The target was the flagellar protein FliT, from Gammaproteobacteria.

Target sequence: MAPTTDSAPIAAADDHERAARRLLELTREMLDLGHVGDWVLFAQREEERQALSRTIFATPVPRTAAPLVADCIRRVLDLDQELITLAEAHRDQASRAMRDAQRGRQAANAYRRFSR

Starting minibinder: MSSESYIKRIDKLIEKAEKLEKRGKFNADKVRDIKTALQALKENDDEGDEDFLEAAAEYLAKQLEAQAQ

Here is the predicted structure of the unmutated complex.
């Protein structure tokens, strides 16, 4: 739960902590999306993760926020192993299906033009 | 792990990012963002929070690896 409004100087540490927690939340959402096979939303969430990563590293992380941000990142890293496995399996499956469909079309075209 | 070893690891990741920029045209902006984050980590290396820097470098390394296709 986000804290109530505070003064602007404290907002920098809050911003990094908030972005790190959101990065972890997005990672959990991506696992759910990968398991149900919604790869369009999966890719959209990955784009959001990349935008958050830019925000987190655009300015130095305050030392008071660093332990929380590091903990969130380590939890994301643990979940990322599963995400990468899911995404690679999907890419390999889609790539193989594309190459098989393309080979089938090429073979059919060659058969029509010249007898093999 | 000493700060010299950590700096060398970040430098190697920046080199990898530069190679990937040359190879991938669609993801070049994403790779540049990762490179910029790595440079910021290196600039912020005054031995403050090594645990954070190690976690961040590992995260960015994985993000960079995802762009290597």
């Amino acid at each position: 739960m986000a804290p109530t409004t505070d003064s602007a100087p404290i907002a920098a540490a809050d911003d990094h902590e908030r972005a790190a927690r959101r990065l972890l939340e997005l990672t959990r959402e991506m696992l759910d999306l990968g398991h149900v096979g919604d790869w369009v939303l999966f890719a959209q969430r990955e784009e959001e993760r990349q935008a958050l990563s830019r925000t987190i590293f655009a300015t130095p992380v305050p030392r008071t926020a660093a332990p929380l941000v590091a903990d969130c990142i380590r939890r994301v890293l643990d979940l990322d192993q599963e995400l990468i496995t899911l995404a690679e399996a999907h890419r390999d499956q889609a790539s193989r299906a594309m190459r098989d469909a393309q080979r089938g079309r090429q073979a059919a075209n060659a058969y029509r033009r010249f007898s093999r | 792990m000493s700060s010299e070893s950590y700096i060398k690891r970040i430098d190697k990741l920046i080199e990898k990012a530069e190679k990937l920029e040359k190879r991938g045209k669609f993801n070049a902006d994403k790779v540049r963002d990762i490179k910029t984050a790595l440079q910021a980590l290196k600039e912020n290396d005054d031995e403050g929070d090594e645990d954070f820097l190690e976690a961040a470098a590992e995260y960015l390394a994985k993000q960079l690896e995802a762009q290597a296709q």

All the structures here were generated by computer, and every effect on binding was predicted from them rather than measured.

The first mutant, Glu58Leu, was predicted to have no effect on binding. In the binder's third helix, Glu58 had rested against the target's Leu77, whereas leucine only grazed Leu77 and Arg74. The extra hydrophobicity apparently found little to bury, and the starting sequence remained our working design.

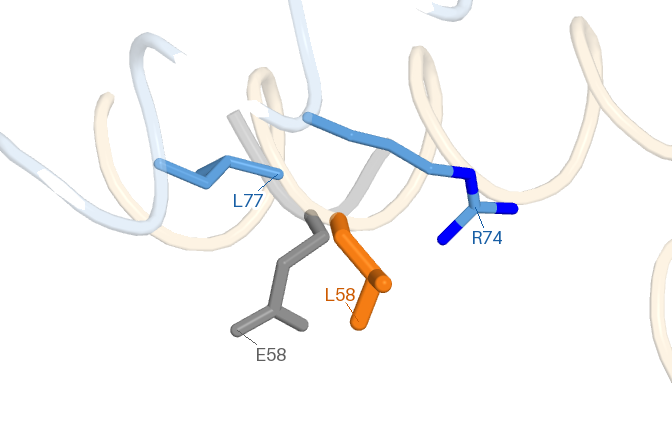
Glu58Leu beside the target's Arg74 and Leu77, with the old side chain gray, the new one orange and target residues blue. Throughout, dashed lines are the polar contacts of just the one model drawn; the description keeps to bonds found in a majority of the models.

Tyr59Met against the working design: the predicted advantage went to the working design. Tyr59, also in the third helix, lay against the target's Leu23, Phe57, Ile73, Val76 and Leu77. Methionine lost touch with Leu77, suggesting that a slim, flexible chain filled this hydrophobic patch less well than a broad ring.

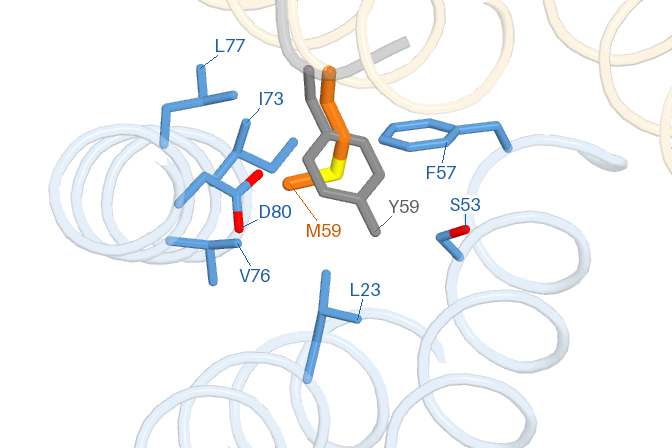
Tyr59Met among the target's Leu23, Phe57, Ile73, Val76 and Leu77.

Versus the working design, Ala37Leu + Asn44Ile + Phe52Trp + Gln69Glu was probably a far weaker binder. It could not be placed reliably on FliT. Ala37 and Asn44, in the second helix, had met the target's Phe57 and Pro60, while Phe52, in the third, nestled against its Phe57, Val61 and Val69. Bulkier side chains may have crowded these contacts, but we could not single out a substitution.

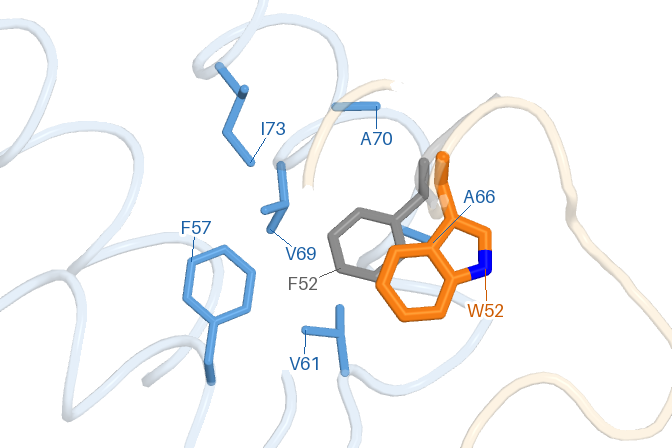
Phe52Trp near the target's Phe57, Val61 and Val69, with the mutant laid onto the earlier design's pose.

Gln63Lys was predicted to leave binding about the same. Gln63, in the third helix, had only brushed the target's Glu46, Gln50 and Asp80. Lysine brought a positive charge near the target's Arg49, and the binder's Ala55 lost contact with Ile73, yet neither carried an evident cost.

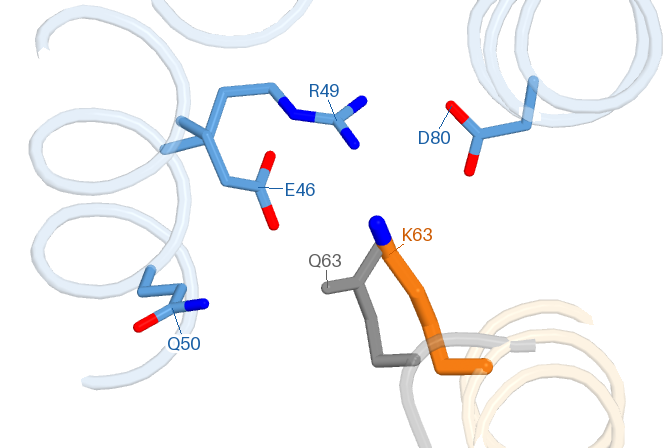
Gln63Lys near the target's Glu46, Arg49, Gln50 and Asp80.

Lys30Asp + Gly48Glu + Asp51Val + Glu58Phe against the working design: a large predicted advantage to the working design. No dependable complex emerged. Lys30, in the second helix, had leaned on the target's Gln50, and Asp51, in the third, had formed a salt bridge with its Arg74. Valine cannot make that bridge, though any of the substitutions could have contributed.

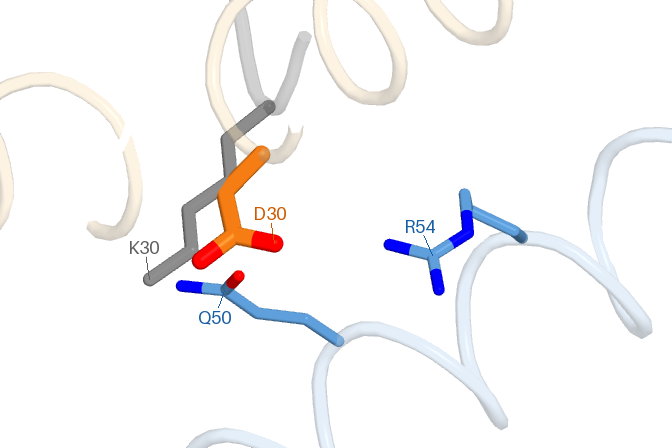
Lys30Asp beside the target's Gln50 and Arg54.

Compared with the working design, Ala55Trp was probably the weaker binder. Ala55, in the third helix, sat against the target's Ile73 and Arg74. Tryptophan kept those contacts and reached Leu77, but the binder's Asp51 lost its salt bridge to Arg74. The large ring may have disturbed that pairing, costing more than it added.

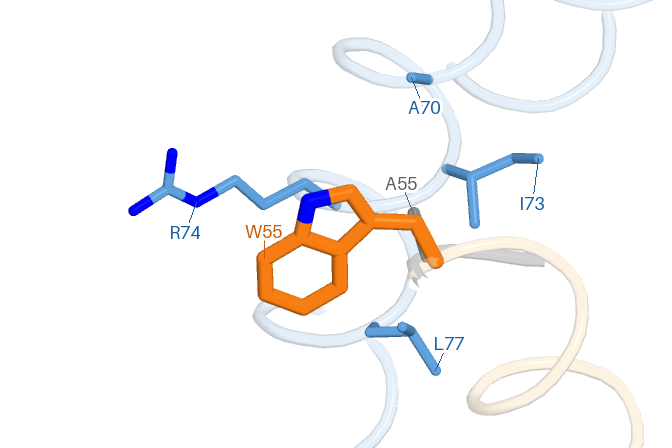
Ala55Trp against the target's Ile73, Arg74 and Leu77.

Next door, Ala56Ile had essentially no predicted effect. Alanine had touched the target's Phe57, and isoleucine touched Ile73 as well. Meanwhile, the binder's Phe52 and Leu60 came away from Phe57, and its Ala55 from Ile73. The added bulk seemed simply to redistribute the packing.

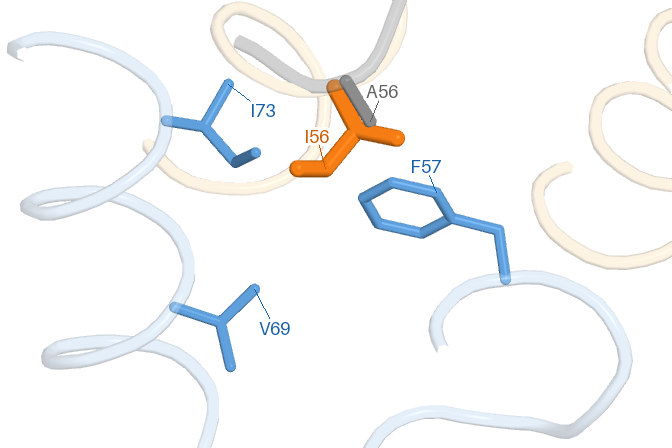
Ala56Ile near the target's Phe57, Val69 and Ile73.

Gln63His against the working design: a predicted tie. Histidine skimmed the target's Arg49 and Asp80, a touch as light as glutamine's. Together with the lysine result, this suggested that position 63 contributed little.

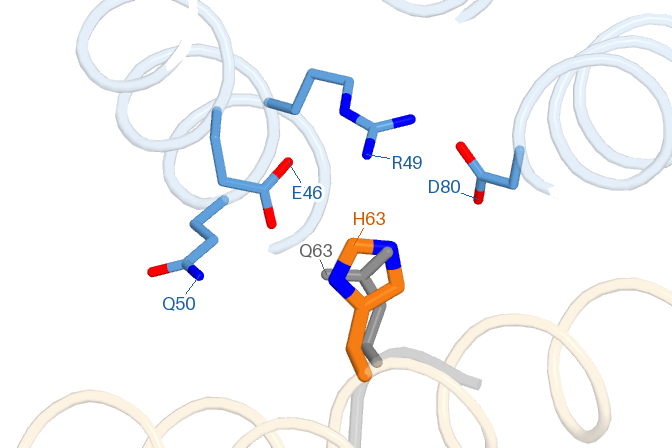
Gln63His near the target's Glu46, Arg49, Gln50 and Asp80.

Relative to the working design, Ala37Glu + Phe52Val + Tyr59Gly + Gln67Met was likely a much weaker binder. Its position on the target was uncertain. It stripped the aromatic rings from Phe52 and Tyr59 and put a charge at a position that had faced the target's Phe57. Gln67 had scarcely reached the target's Gln50. Lost hydrophobic packing was a plausible cause, although the substitutions could not be separated.

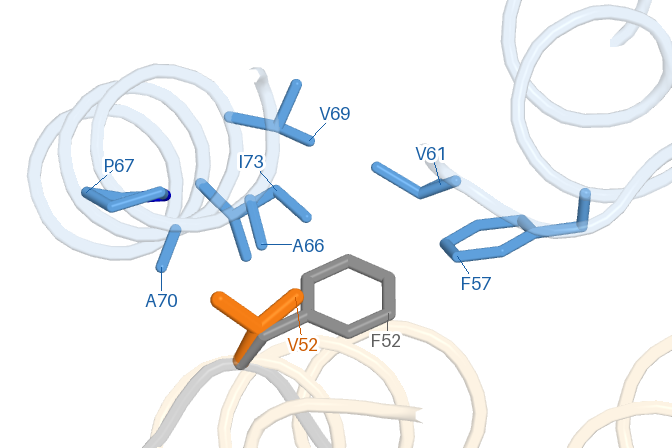
Phe52Val near the target's Phe57, Val61, Val69 and Ile73, with the mutant laid onto the earlier design's pose.

Asp51Ala + Glu58Trp + Lys62Trp + Gln67Leu was predicted to weaken binding greatly. It gave no trustworthy binding arrangement. Along the third helix, it removed Asp51's charge partner for the target's Arg74 and put large rings where Glu58 and Lys62 had met its Leu77. Lys62 had also hydrogen-bonded to the target's Gln81. Lost polar contacts or crowding might have been responsible.

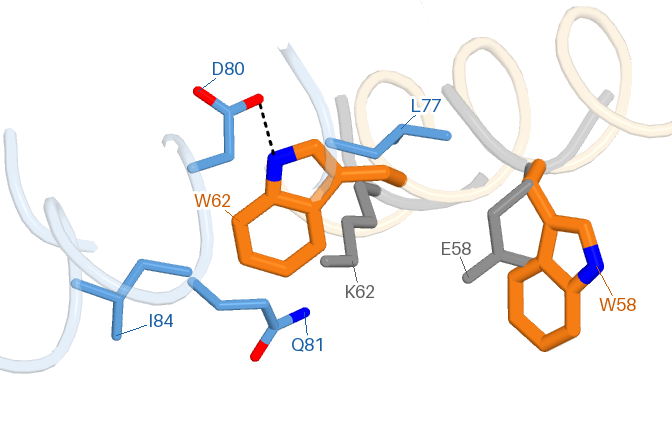
Lys62Trp and Glu58Trp near the target's Leu77, Asp80, Gln81 and Ile84.

Asp51Glu against the working design: neither had a predicted edge. Glutamate preserved the salt bridge to the target's Arg74 and added a backbone hydrogen bond with that residue. Either acidic side chain appeared to serve, and we kept aspartate.

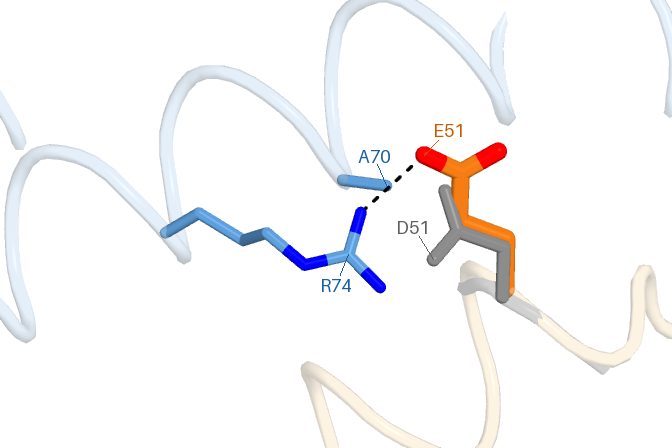
Asp51Glu beside the target's Ala70 and Arg74.

Versus the working design, Asp49Ser + Asp51Glu + Ala56Glu + Tyr59His was probably far weaker. It had no convincing placement on FliT. Asp51Glu had been tolerated alone, and Asp49, in a loop, had only grazed the target's Ala66 and Pro67. Suspicion therefore fell on the charge at 56 and the smaller, more polar ring at 59, both at positions facing the target's Phe57, though neither was isolated.

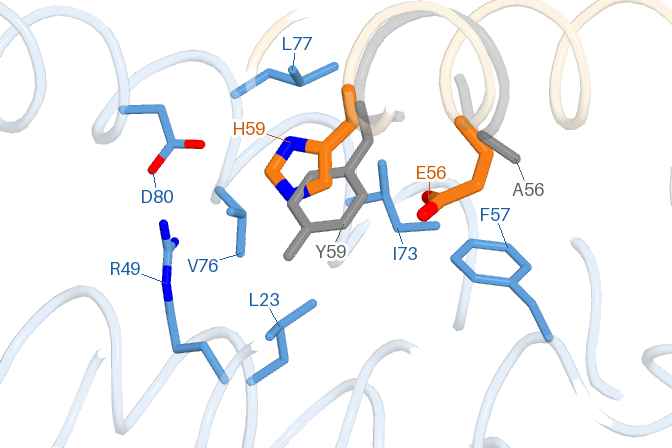
Tyr59His and Ala56Glu near the target's Leu23, Phe57, Ile73 and Leu77, with the mutant laid onto the earlier design's pose.

Gly48Gln was predicted to improve binding. In the loop between the binder's second and third helices, glycine had made only glancing contact with the target's Arg63. Glutamine lay against the target's Pro60 and hydrogen-bonded to the backbone of Val61. Loops often leave backbone groups exposed, and a long side chain ending in an amide seemed well suited to reaching them. This mutant became the working design.

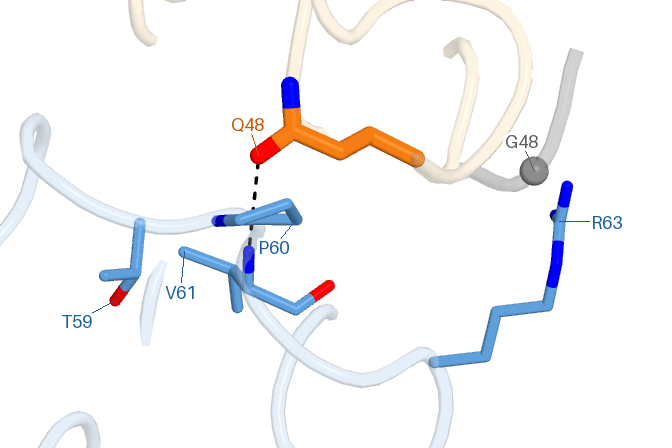
Gly48Gln near the target's Thr59, Pro60, Val61 and Arg63, with the old binder laid onto the new pose.

Lys62Leu against the new working design: the predicted advantage went to the mutant. Lysine had rested on the target's Leu77, while leucine reached Asp80 and Ile84 as well. The binder's Glu58 also gained a salt bridge to Arg74. A compact hydrophobic side chain probably suited the surface around Leu77 and Ile84, and the new bridge may have helped. We carried Leu62 forward with Gln48.

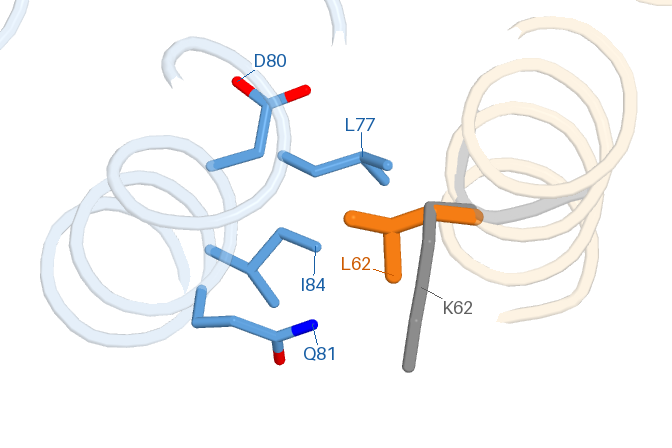
Lys62Leu beside the target's Leu77, Asp80, Gln81 and Ile84.

Compared with that working design, Ala40Met was probably an equally good binder. From the second helix, alanine had hardly reached the target's Phe57, whereas methionine stretched across Phe57, Thr59 and Pro60. However, the binder's Glu58 lost its bridge to Arg74, perhaps offsetting the gain. The working design stayed as it was.

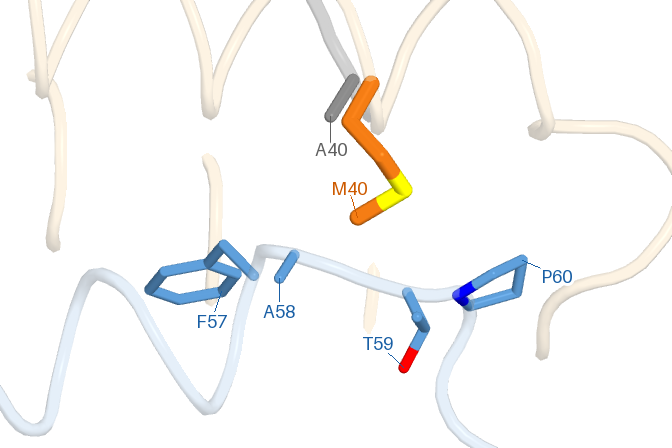
Ala40Met along the target's Phe57, Thr59 and Pro60.

Gln69Ser made no real difference to predicted binding. At the binder's C-terminal tip, neither residue held a lasting contact with FliT, so there was presumably little to gain or lose.

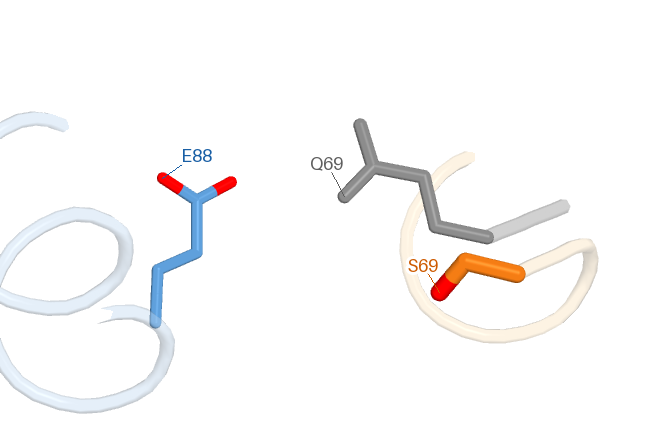
Gln69Ser with the target's Glu88.

Ser5Glu + Lys8Ala + Lys30Arg + Ala40Met against the working design: the predicted advantage went to the mutant. Positions 5 and 8, in the first helix, made no stable target contact before or after. Lys30 by now only brushed the target's Glu46, whereas arginine lay against Gln50 and hydrogen-bonded to it. Met40 again covered Phe57, Thr59 and Pro60, while the binder's Glu54 lost a salt bridge to Arg74. Since Ala40Met alone had tied, Arg30 was a tempting explanation, but the credit belonged to the combination, which we kept whole.

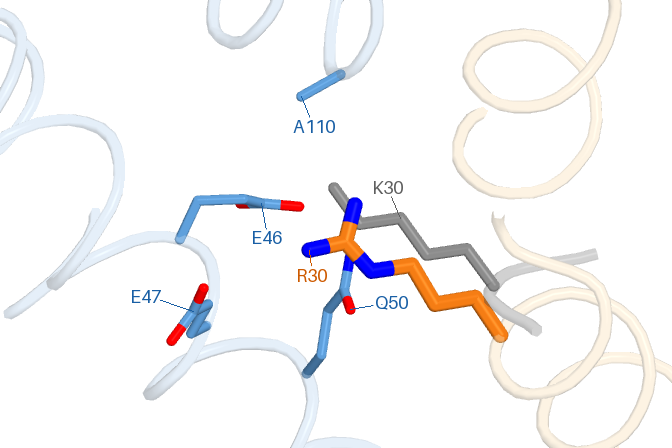
Lys30Arg near the target's Glu46, Glu47, Gln50 and Ala110.

That mutant was the best design overall, carrying Ser5Glu + Lys8Ala + Lys30Arg + Ala40Met + Gly48Gln + Lys62Leu. It was predicted to bind far better than the starting design, with a confidently modelled interface.

Final sequence: MSSEEYIARIDKLIEKAEKLEKRGKFNADRVRDIKTALQMLKENDDEQDEDFLEAAAEYLALQLEAQAQ

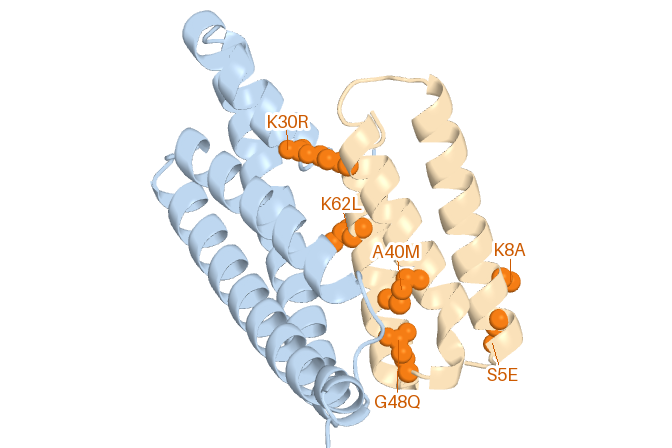
The final complex, with the target pale blue, the binder pale orange and side chains that differ from the start shown as orange spheres.

So what did FliT want from a binder? The predictions favored covering its hydrophobic surface around Phe57, Ile73 and Leu77. The binder did this with aromatic rings at 52 and 59, supported by Leu60 and alanines at 37, 55 and 56. Tyrosine beat methionine at 59, and leucine beat lysine at 62.

Around that core, the predictions favored glutamine at binder position 48, reaching the target's Pro60 and Val61 backbone, and accepted either acid at 51, facing its Arg74. The best design also paired its Glu58 with Arg74 and its Asp33 with Arg54. Its Arg30 met Gln50, and its Met40 and Asn44 met Pro60, though Arg30 and Met40 gained only as part of a group. Binder positions 63 and 69 seemed indifferent to the changes tried.

The predictions disfavored a large ring at 55, and combinations that shrank or enlarged the aromatic anchors, placed charges against Phe57 or removed the acid at 51. Extra contact alone did not guarantee better predicted binding, especially when neighboring interactions were lost along the way.